# Designing a minibinder against acyl carrier protein

This site on an acyl carrier protein from Alphaproteobacteria poses a problem of mixed chemistry. Leucine and isoleucine side chains lie among acidic, basic and hydroxyl groups, so a binder has to cover nonpolar surface while accommodating neighbours that would otherwise bond with water.

The target sequence: MAIWDQLTAVLRTQFKDGALPVTVETTASDVPGWDSLAHIRFILAVEKGFGIKFRTAEISSFDNLGDLAAMIAQKLQ

The starting design, a helical minibinder of 82 residues: SSELRRAIREAQLKVKKRLREIAERGESADAFDELIEQFLDFFEARARRYPGDEEMQRIVLSGFESFAELLLAVREKIEERQ

The predicted pose of the binder on its target:
Amino acid sequence: MAIWDQLTAVLRTQFKDGALPVTVETTASDVPGWDSLAHIRFILAVEKGFGIKFRTAEISSFDNLGDLAAMIAQKLQ
Amino acid sequence: SSELRRAIREAQLKVKKRLREIAERGESADAFDELIEQFLDFFEARARRYPGDEEMQRIVLSGFESFAELLLAVREKIEERQ
């Protein structure tokens, strides 16, 4: 499964919205309920889904889903 | 809201005690992962208890944020040992 498809599946599961419209430009403010608590839960779910671990600075560093997808790709190398 | 703040404080103290035990006993990274999950579960449950109450939601979120940095810092140190 491509990184984007898996990432968006994780997002939609965590925010309980199977039809959530998302693009590489989607930010946390675009997603209802994406507060700091949800952010950490989502990041942990991404880590589990891809078998990767983010450093603390990385958890707060991305601006949108495109940035996050790029970070995931980097860690999978 | 004083009851909620007290519950949050007690949860934070329990987490600190458990972190100390994990370190002192040399418990695995799995024990730490379980603790993070319990911490998240506590705050999620509290946020869910007060739907539509922005003041109570803010109290829950602030309590989470004030302690989350400590937990992430500890997690990073554990990761560095592996």
């Amino acid at each position: 499964m491509a990184i984007w498809d898996q990432l968006t599946a994780v997002l939609r599961t965590q925010f309980k919205d199977g039809a959530l419209p998302v693009t590489v430009e989607t930010t946390a403010s675009d997603v209802p309920g994406w507060d700091s608590l949800a952010h950490i839960r989502f990041i942990l779910a991404v880590e589990k889904g891809f078998g990767i671990k983010f450093r603390t600075a990385e958890i707060s560093s991305f601006d949108n889903l495109g940035d996050l997808a790029a970070m995931i790709a980097q860690k999978l190398q | 809201s004083s009851e909620l703040r007290r519950a949050i404080r007690e949860a934070q103290l329990k987490v600190k005690k458990r972190l100390r035990e994990i370190a002192e006993r040399g418990e695995s990274a799995d024990a730490f992962d379980e603790l993070i999950e319990q911490f998240l579960d506590f705050f999620e449950a509290r946020a869910r208890r007060y739907p539509g109450d922005e003041e109570m939601q803010r109290i829950v979120l602030s309590g989470f944020e004030s302690f989350a940095e400590l937990l992430l810092a500890v997690r990073e140190k554990i990761e560095e040992r592996q």

None of these binders has been made or assayed, and all structures and effects on binding are computed predictions. The starting design meets the target with helices 2 and 3 and serves as the first lead. Each candidate adds mutations to the current lead and is compared with it. Target residues are always labelled as such, and all others belong to the binder.

1. G52R/E65G changes a loop glycine with no stable target contact and a helix 3 glutamate that hydrogen-bonds to target S36. The modelled interface deteriorates, and the current lead stays. Neither new residue holds a contact, although L61 now reaches target L37. Losing the serine bond is a likely cause, and glycine may also loosen the helix, but the two mutations are not tested separately.

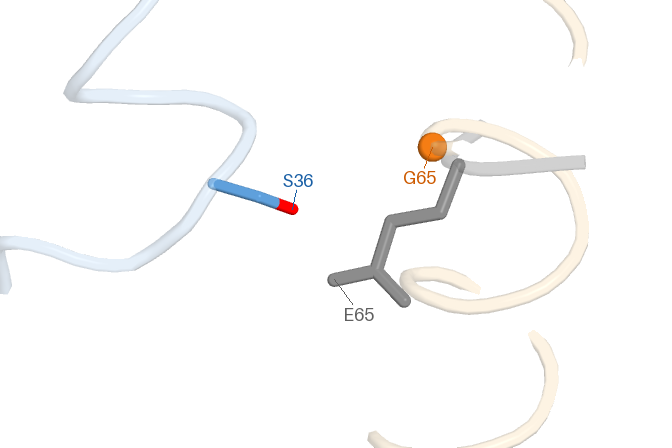
E65G beside target S36, with the old side chain in gray, the new residue in orange and the target in blue. These views use one predicted model apiece and draw its polar contacts as dashes; the text goes by what most predictions agree on, which may be fewer bonds.

2. Q38S/E69K/E79M alters two residues without lasting contacts, on helices 2 and 3, along with E79 on helix 3, which forms a salt bridge with target K53. The prediction is essentially unchanged, and the mutations are not kept. M79 still rests against target K53, but the salt bridge is gone, as is the one from E80 to target R55. These ion pairs appear dispensable, perhaps because water competes for them.

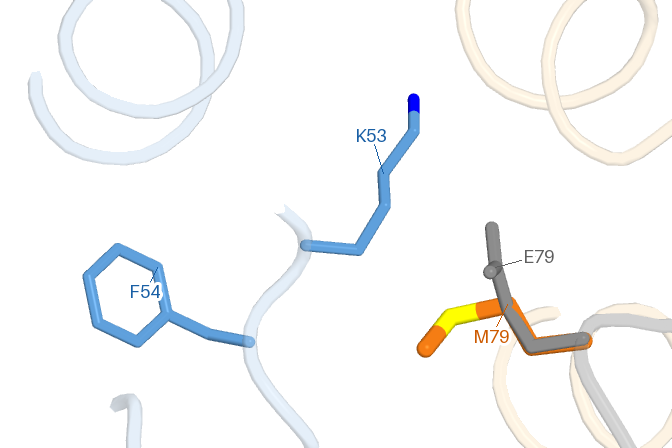
E79M with target K53 and F54.

3. F64Y/E76Q acts on helix 3, where F64 lies against target S36, L37 and I40, while E76 pairs with target R55 and hydrogen-bonds to target T56. A large predicted loss rules the candidate out. It cannot be placed reliably on the target, so its contacts are unknown. Tyrosine may push a hydroxyl into a nonpolar patch, and glutamine may disturb the hydrogen bonds; either could contribute.

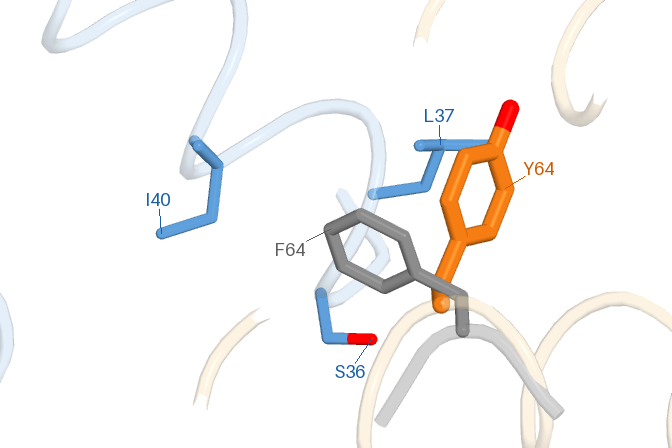
F64Y laid onto the current lead's pose, with target S36, L37 and I40.

4. E76I/E79Q removes two acids from helix 3. E76 engages target R55 and both the backbone and side chain of target T56, and E79 pairs with target K53. The result is a predicted loss, so the current lead stands. I76 and Q79 still touch their basic partners, but without salt bridges or hydrogen bonds. Since candidate 2 tolerates a neutral residue at 79, the missing bonds to target T56 are a likely explanation.

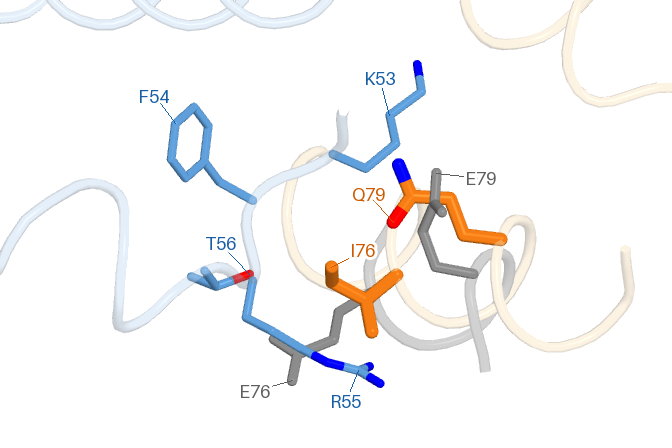
E76I/E79Q with target K53, F54, R55 and T56.

5. E37A/E79K/E80Q replaces a helix 2 glutamate that grazes target R41 and the two helix 3 glutamates paired with target K53 and R55. Here the modelled interface deteriorates, and nothing is carried forward. A37 and Q80 make no lasting contact, while K79 lies against target K53, and E44 adds packing with target R41. Exchanging three negative charges for one positive plausibly suits these basic neighbours poorly.

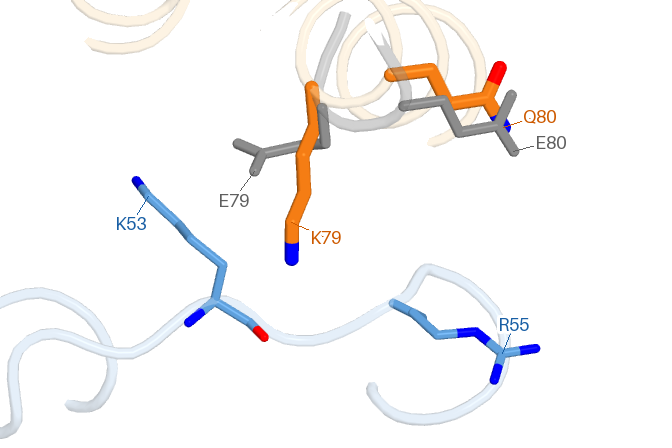
E79K/E80Q with target K53 and R55.

6. A73E/Q82E introduces acids at A73, which brushes target T56 from helix 3, and at the terminal Q82, which has no regular partner. There is no clear predicted gain or loss, and the current lead is retained. E73 still only brushes the threonine and E82 stays free. Extra negative charge seems to offer little when it finds nothing to pair with.

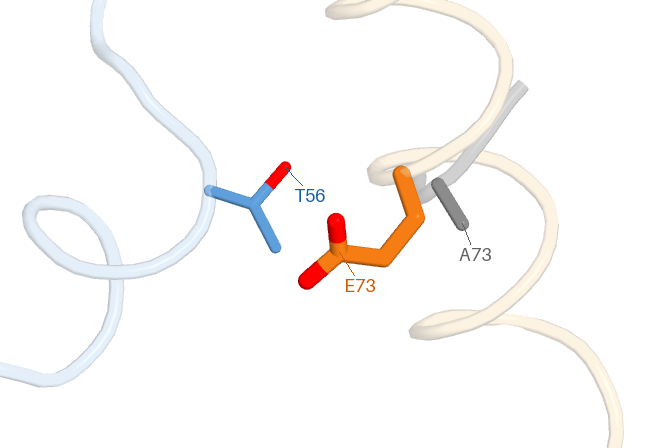
A73E beside target T56.

7. D41P/E44R changes both helix 2 acids that form salt bridges with target R41; E44 also touches target L37. The modelled interface deteriorates sharply, and the candidate is dropped. No dependable binding arrangement emerges. Arginine would bring a like charge toward target R41, and proline would interrupt the helix's backbone hydrogen bonds, so both charge and shape may suffer.

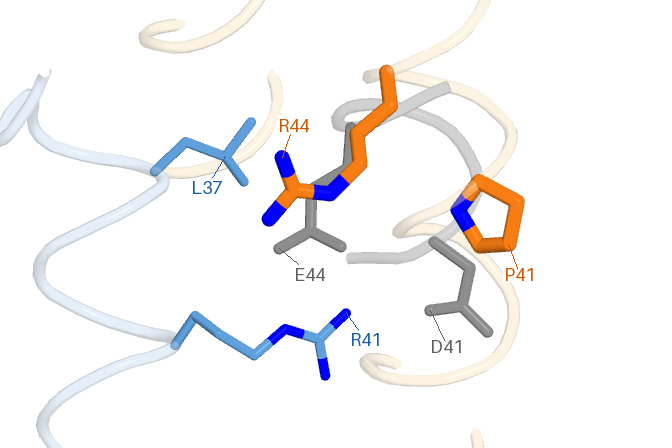
D41P/E44R laid onto the current lead's pose, with target L37 and R41.

8. L40V/F64I shrinks two hydrophobic residues: L40 on helix 2, against target I40 and R41, and F64 on helix 3, against target S36, L37 and I40. This brings a predicted loss and is not adopted. The binder shifts, leaving V40 on target L37 and I64 on target D35. A68 reaches target S36, but E44, L61 and E65 lose packing. The smaller, beta-branched side chains probably cannot fill the space around target I40.

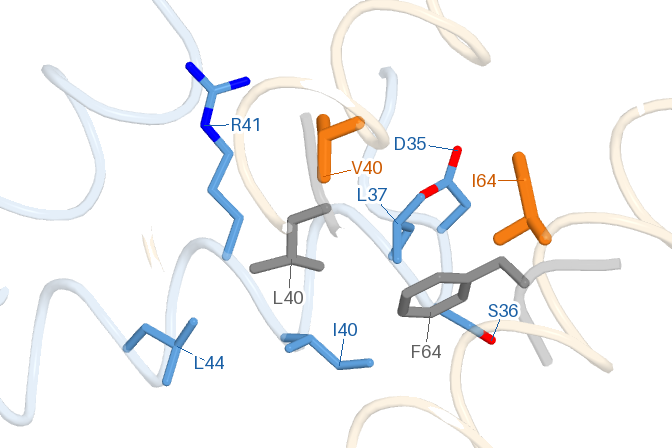
L40V/F64I with target D35, S36, L37, I40, R41 and L44.

9. E65R/E79S/E80A replaces the helix 3 glutamates that bond to target S36, K53 and R55, respectively. The modelled interface deteriorates, leaving the current lead in place. R65 only skims the serine, and S79 and A80 lose their partners, though L61 gains contact with target L37. The lost serine bond is shared with candidate 1 and may matter, as may the more positive overall charge.

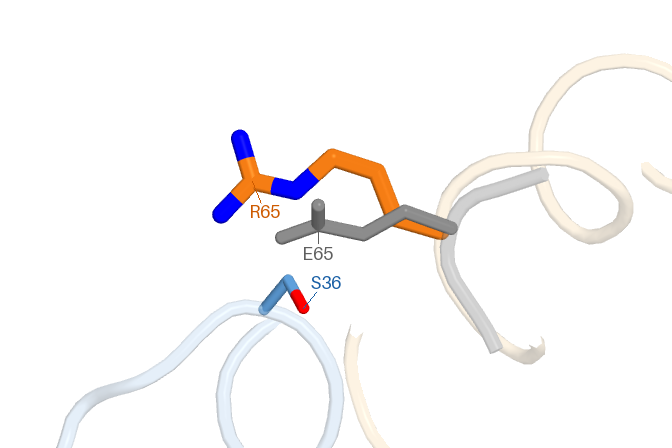
E65R beside target S36.

10. L61H/E80D changes a helix 3 leucine resting against target D35 and shortens the acid paired with target R55. The modelled interface improves, and this candidate becomes the current lead. H61 hydrogen-bonds to target D35 and lies against both it and target L37. D80 keeps the salt bridge, and I36 now meets target L44. Histidine plausibly suits this boundary between polar and nonpolar surface, although its effect is not isolated from E80D.

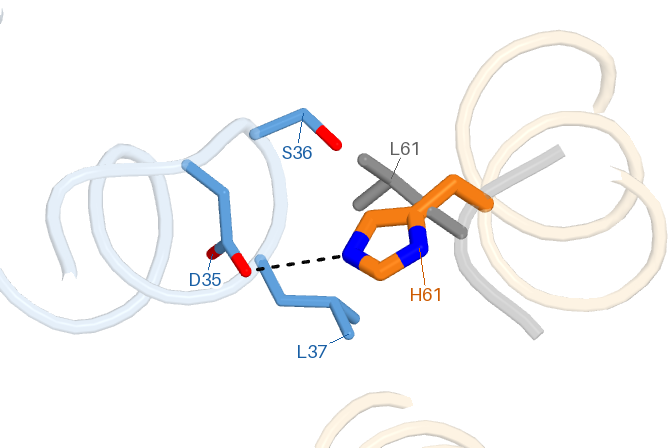
L61H with target D35, S36 and L37.

11. E37Y/E65A/E76K alters E37, now in glancing contact with target R41 and K48, together with the hydrogen-bond partners of target S36 and T56. A predicted loss follows, and the current lead holds. Y37 touches target L44 and bonds to its backbone, but A65 scarcely reaches the serine and K76 sits near the like charge of target R55. E79 takes over bonding to target T56, while L72 loses its bond there and its contact with target I59. These disruptions apparently outweigh the new contacts.

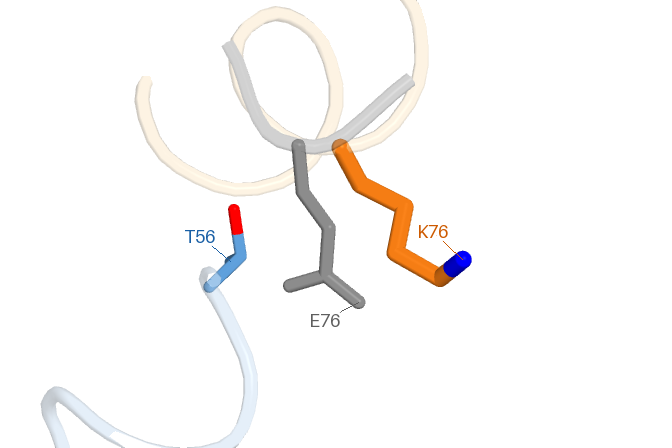
E76K beside target T56, with the earlier binder laid onto the new pose.

12. E44Q/E65F/D80P replaces the acids bonded to target R41, S36 and R55, respectively. The predicted loss is large, and the mutations are discarded. Q44 hydrogen-bonds to target R41 without the charge pairing, F65 covers the serine without bonding, and P80 has no stable contact. Elsewhere, I36 and F43 lose hydrophobic contacts and E76 loses its salt bridge. Weaker polar anchoring and a proline in helix 3 may together unsettle both helices.

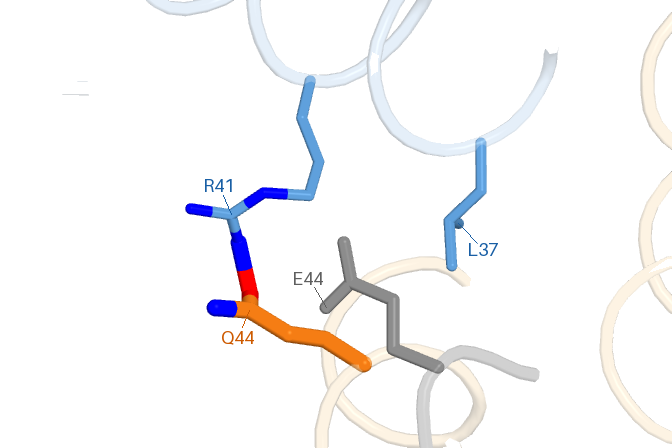
E44Q with target L37 and R41.

13. D33T/E37A removes two helix 2 acids: D33 pairs with target K53, and E37 grazes target R41 and K48. The outcome is a predicted gain, and both mutations join the current lead. T33 lightly touches target L44 and K53, and A37 does the same with target R41 and L44. Target K53 now pairs with D30 and rests against A29 and R75. Small neutral residues may suit the surroundings of target L44, with the lysine finding another acid.

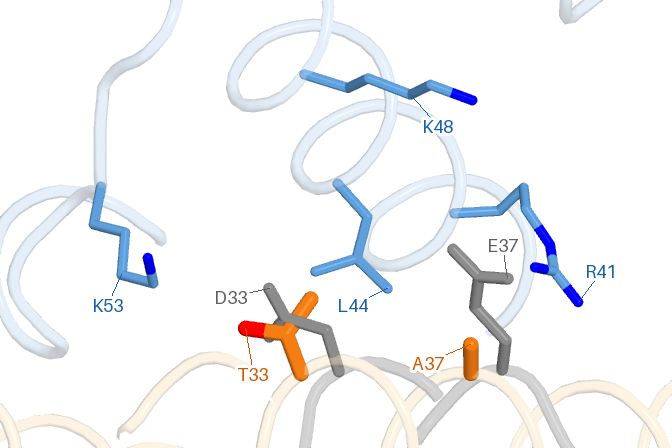
D33T/E37A with target R41, L44, K48 and K53.

14. K14A/I36L/E76T spans all three helices. K14 has no stable target contact, I36 only skims target I40 and L44, and E76 bonds to target R55 and T56. The modelled interface improves, making this the current lead. L36 sits firmly against both nonpolar residues. T76 gives up the salt bridge but still touches target R55 and bonds to the backbone and side chain of target T56. Fuller packing with preserved hydrogen bonds is a reasonable explanation, though no single mutation can be credited.

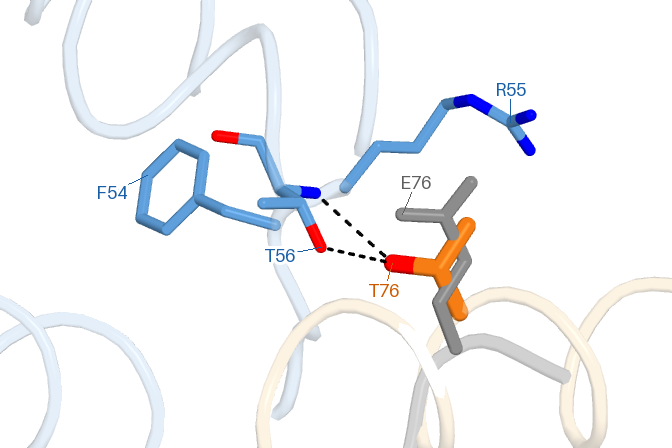
E76T with target F54, R55 and T56.

15. E65D/R75E shortens the partner of target S36 and reverses a charge on helix 3. R75 pairs with target E47, lies along target K53 and bonds to the backbone of target F54. The modelled interface deteriorates severely, so the current lead remains. The candidate has no trustworthy placement. E75 would probably repel target E47 and cannot donate the backbone bond, while D65 may fall short of the serine.

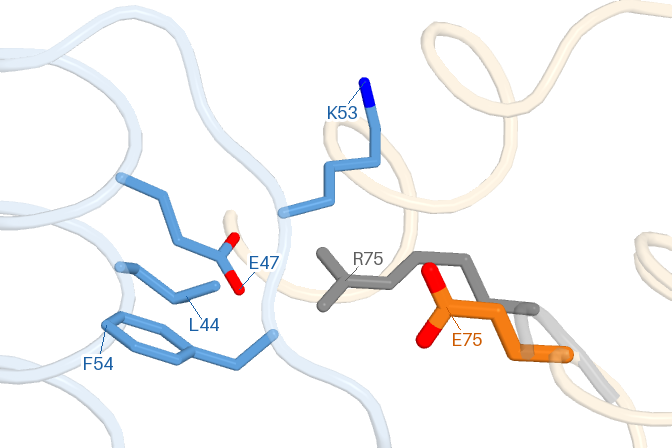
R75E laid onto the current lead's pose, with target L44, E47, K53 and F54.

16. L36F/E69S/L72Y puts aromatic rings at L36, which touches target I40 and L44, and at L72, which touches target T56 and I59. E69 merely brushes target T56. The candidate shows a large predicted loss and is set aside. Both rings keep those neighbours, but position 72 loses its backbone hydrogen bond to target T56, and S69 has no contact. A29 and D30 leave target K53, and L40 leaves target L37. The added bulk may wedge the surfaces apart.

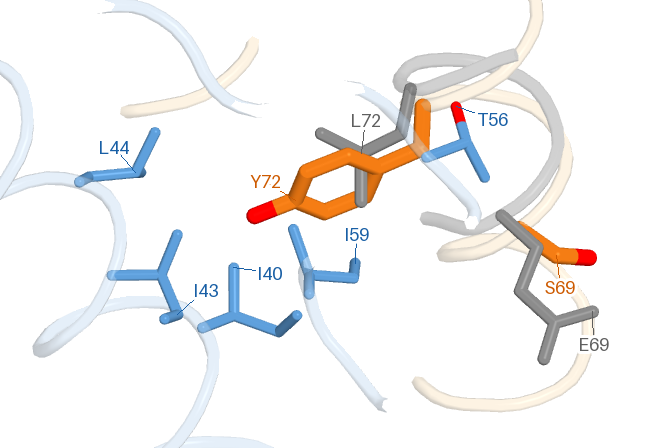
E69S/L72Y with target I40, I43, L44, T56 and I59.

17. K16E/K77A replaces lysines on helices 1 and 3, neither in regular contact with the target. The modelled interface deteriorates, and the mutations are not kept. The new residues also make no stable contact, and E79 even gains a salt bridge with target K53. The contacts do not explain this result.

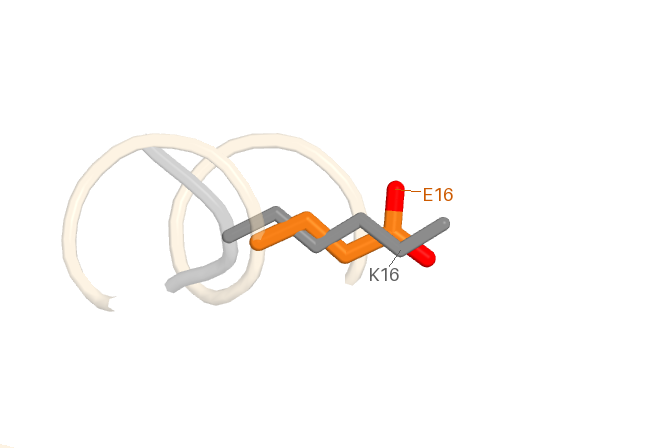
K16E, with no target residue close enough to be drawn.

The best design overall is candidate 14, which carries K14A/D33T/I36L/E37A/L61H/E76T/E80D. Its interface is modelled with confidence and represents a large predicted gain over the start.

The final sequence: SSELRRAIREAQLAVKKRLREIAERGESADAFTELLAQFLDFFEARARRYPGDEEMQRIVHSGFESFAELLLAVRTKIEDRQ

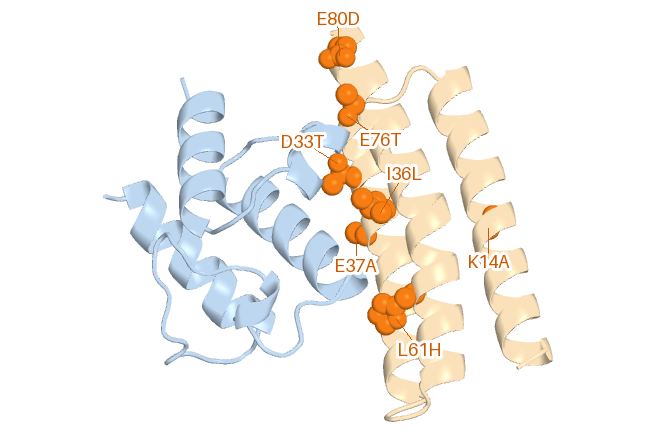
The whole final complex, with the target in pale blue, the binder in pale orange and the side chains that differ from the start as orange spheres.

For this target, the predictions favor a closely fitted hydrophobic centre. L36, L40, F43 and F64 cover target L37, I40 and L44, while L72 covers target T56 and I59. Size appears to matter in both directions, since smaller branched residues at 40 and 64 and aromatic rings at 36 and 72 all accompany predicted losses. Beside this patch, small neutral residues at 33 and 37 are favored.

Around the centre, the predictions favor specific polar partners: histidine at 61 for target D35, glutamate at 65 for target S36, and arginine at 75 for target E47 and the backbone of target F54. Position 76 suits a side chain that hydrogen-bonds to target T56, as threonine and glutamate do. Acids at 41 and 44 meet target R41, and another at 30 meets target K53, whereas the salt bridges from 79 and 80 look optional.

Because the mutations come in groups, these preferences are inferences. On that basis, the predictions favor avoiding proline or glycine in the contacting helices, positive charges facing target R41, K53 or R55, an acid facing target E47, and substitutions that leave target S36 or T56 without a hydrogen-bond partner.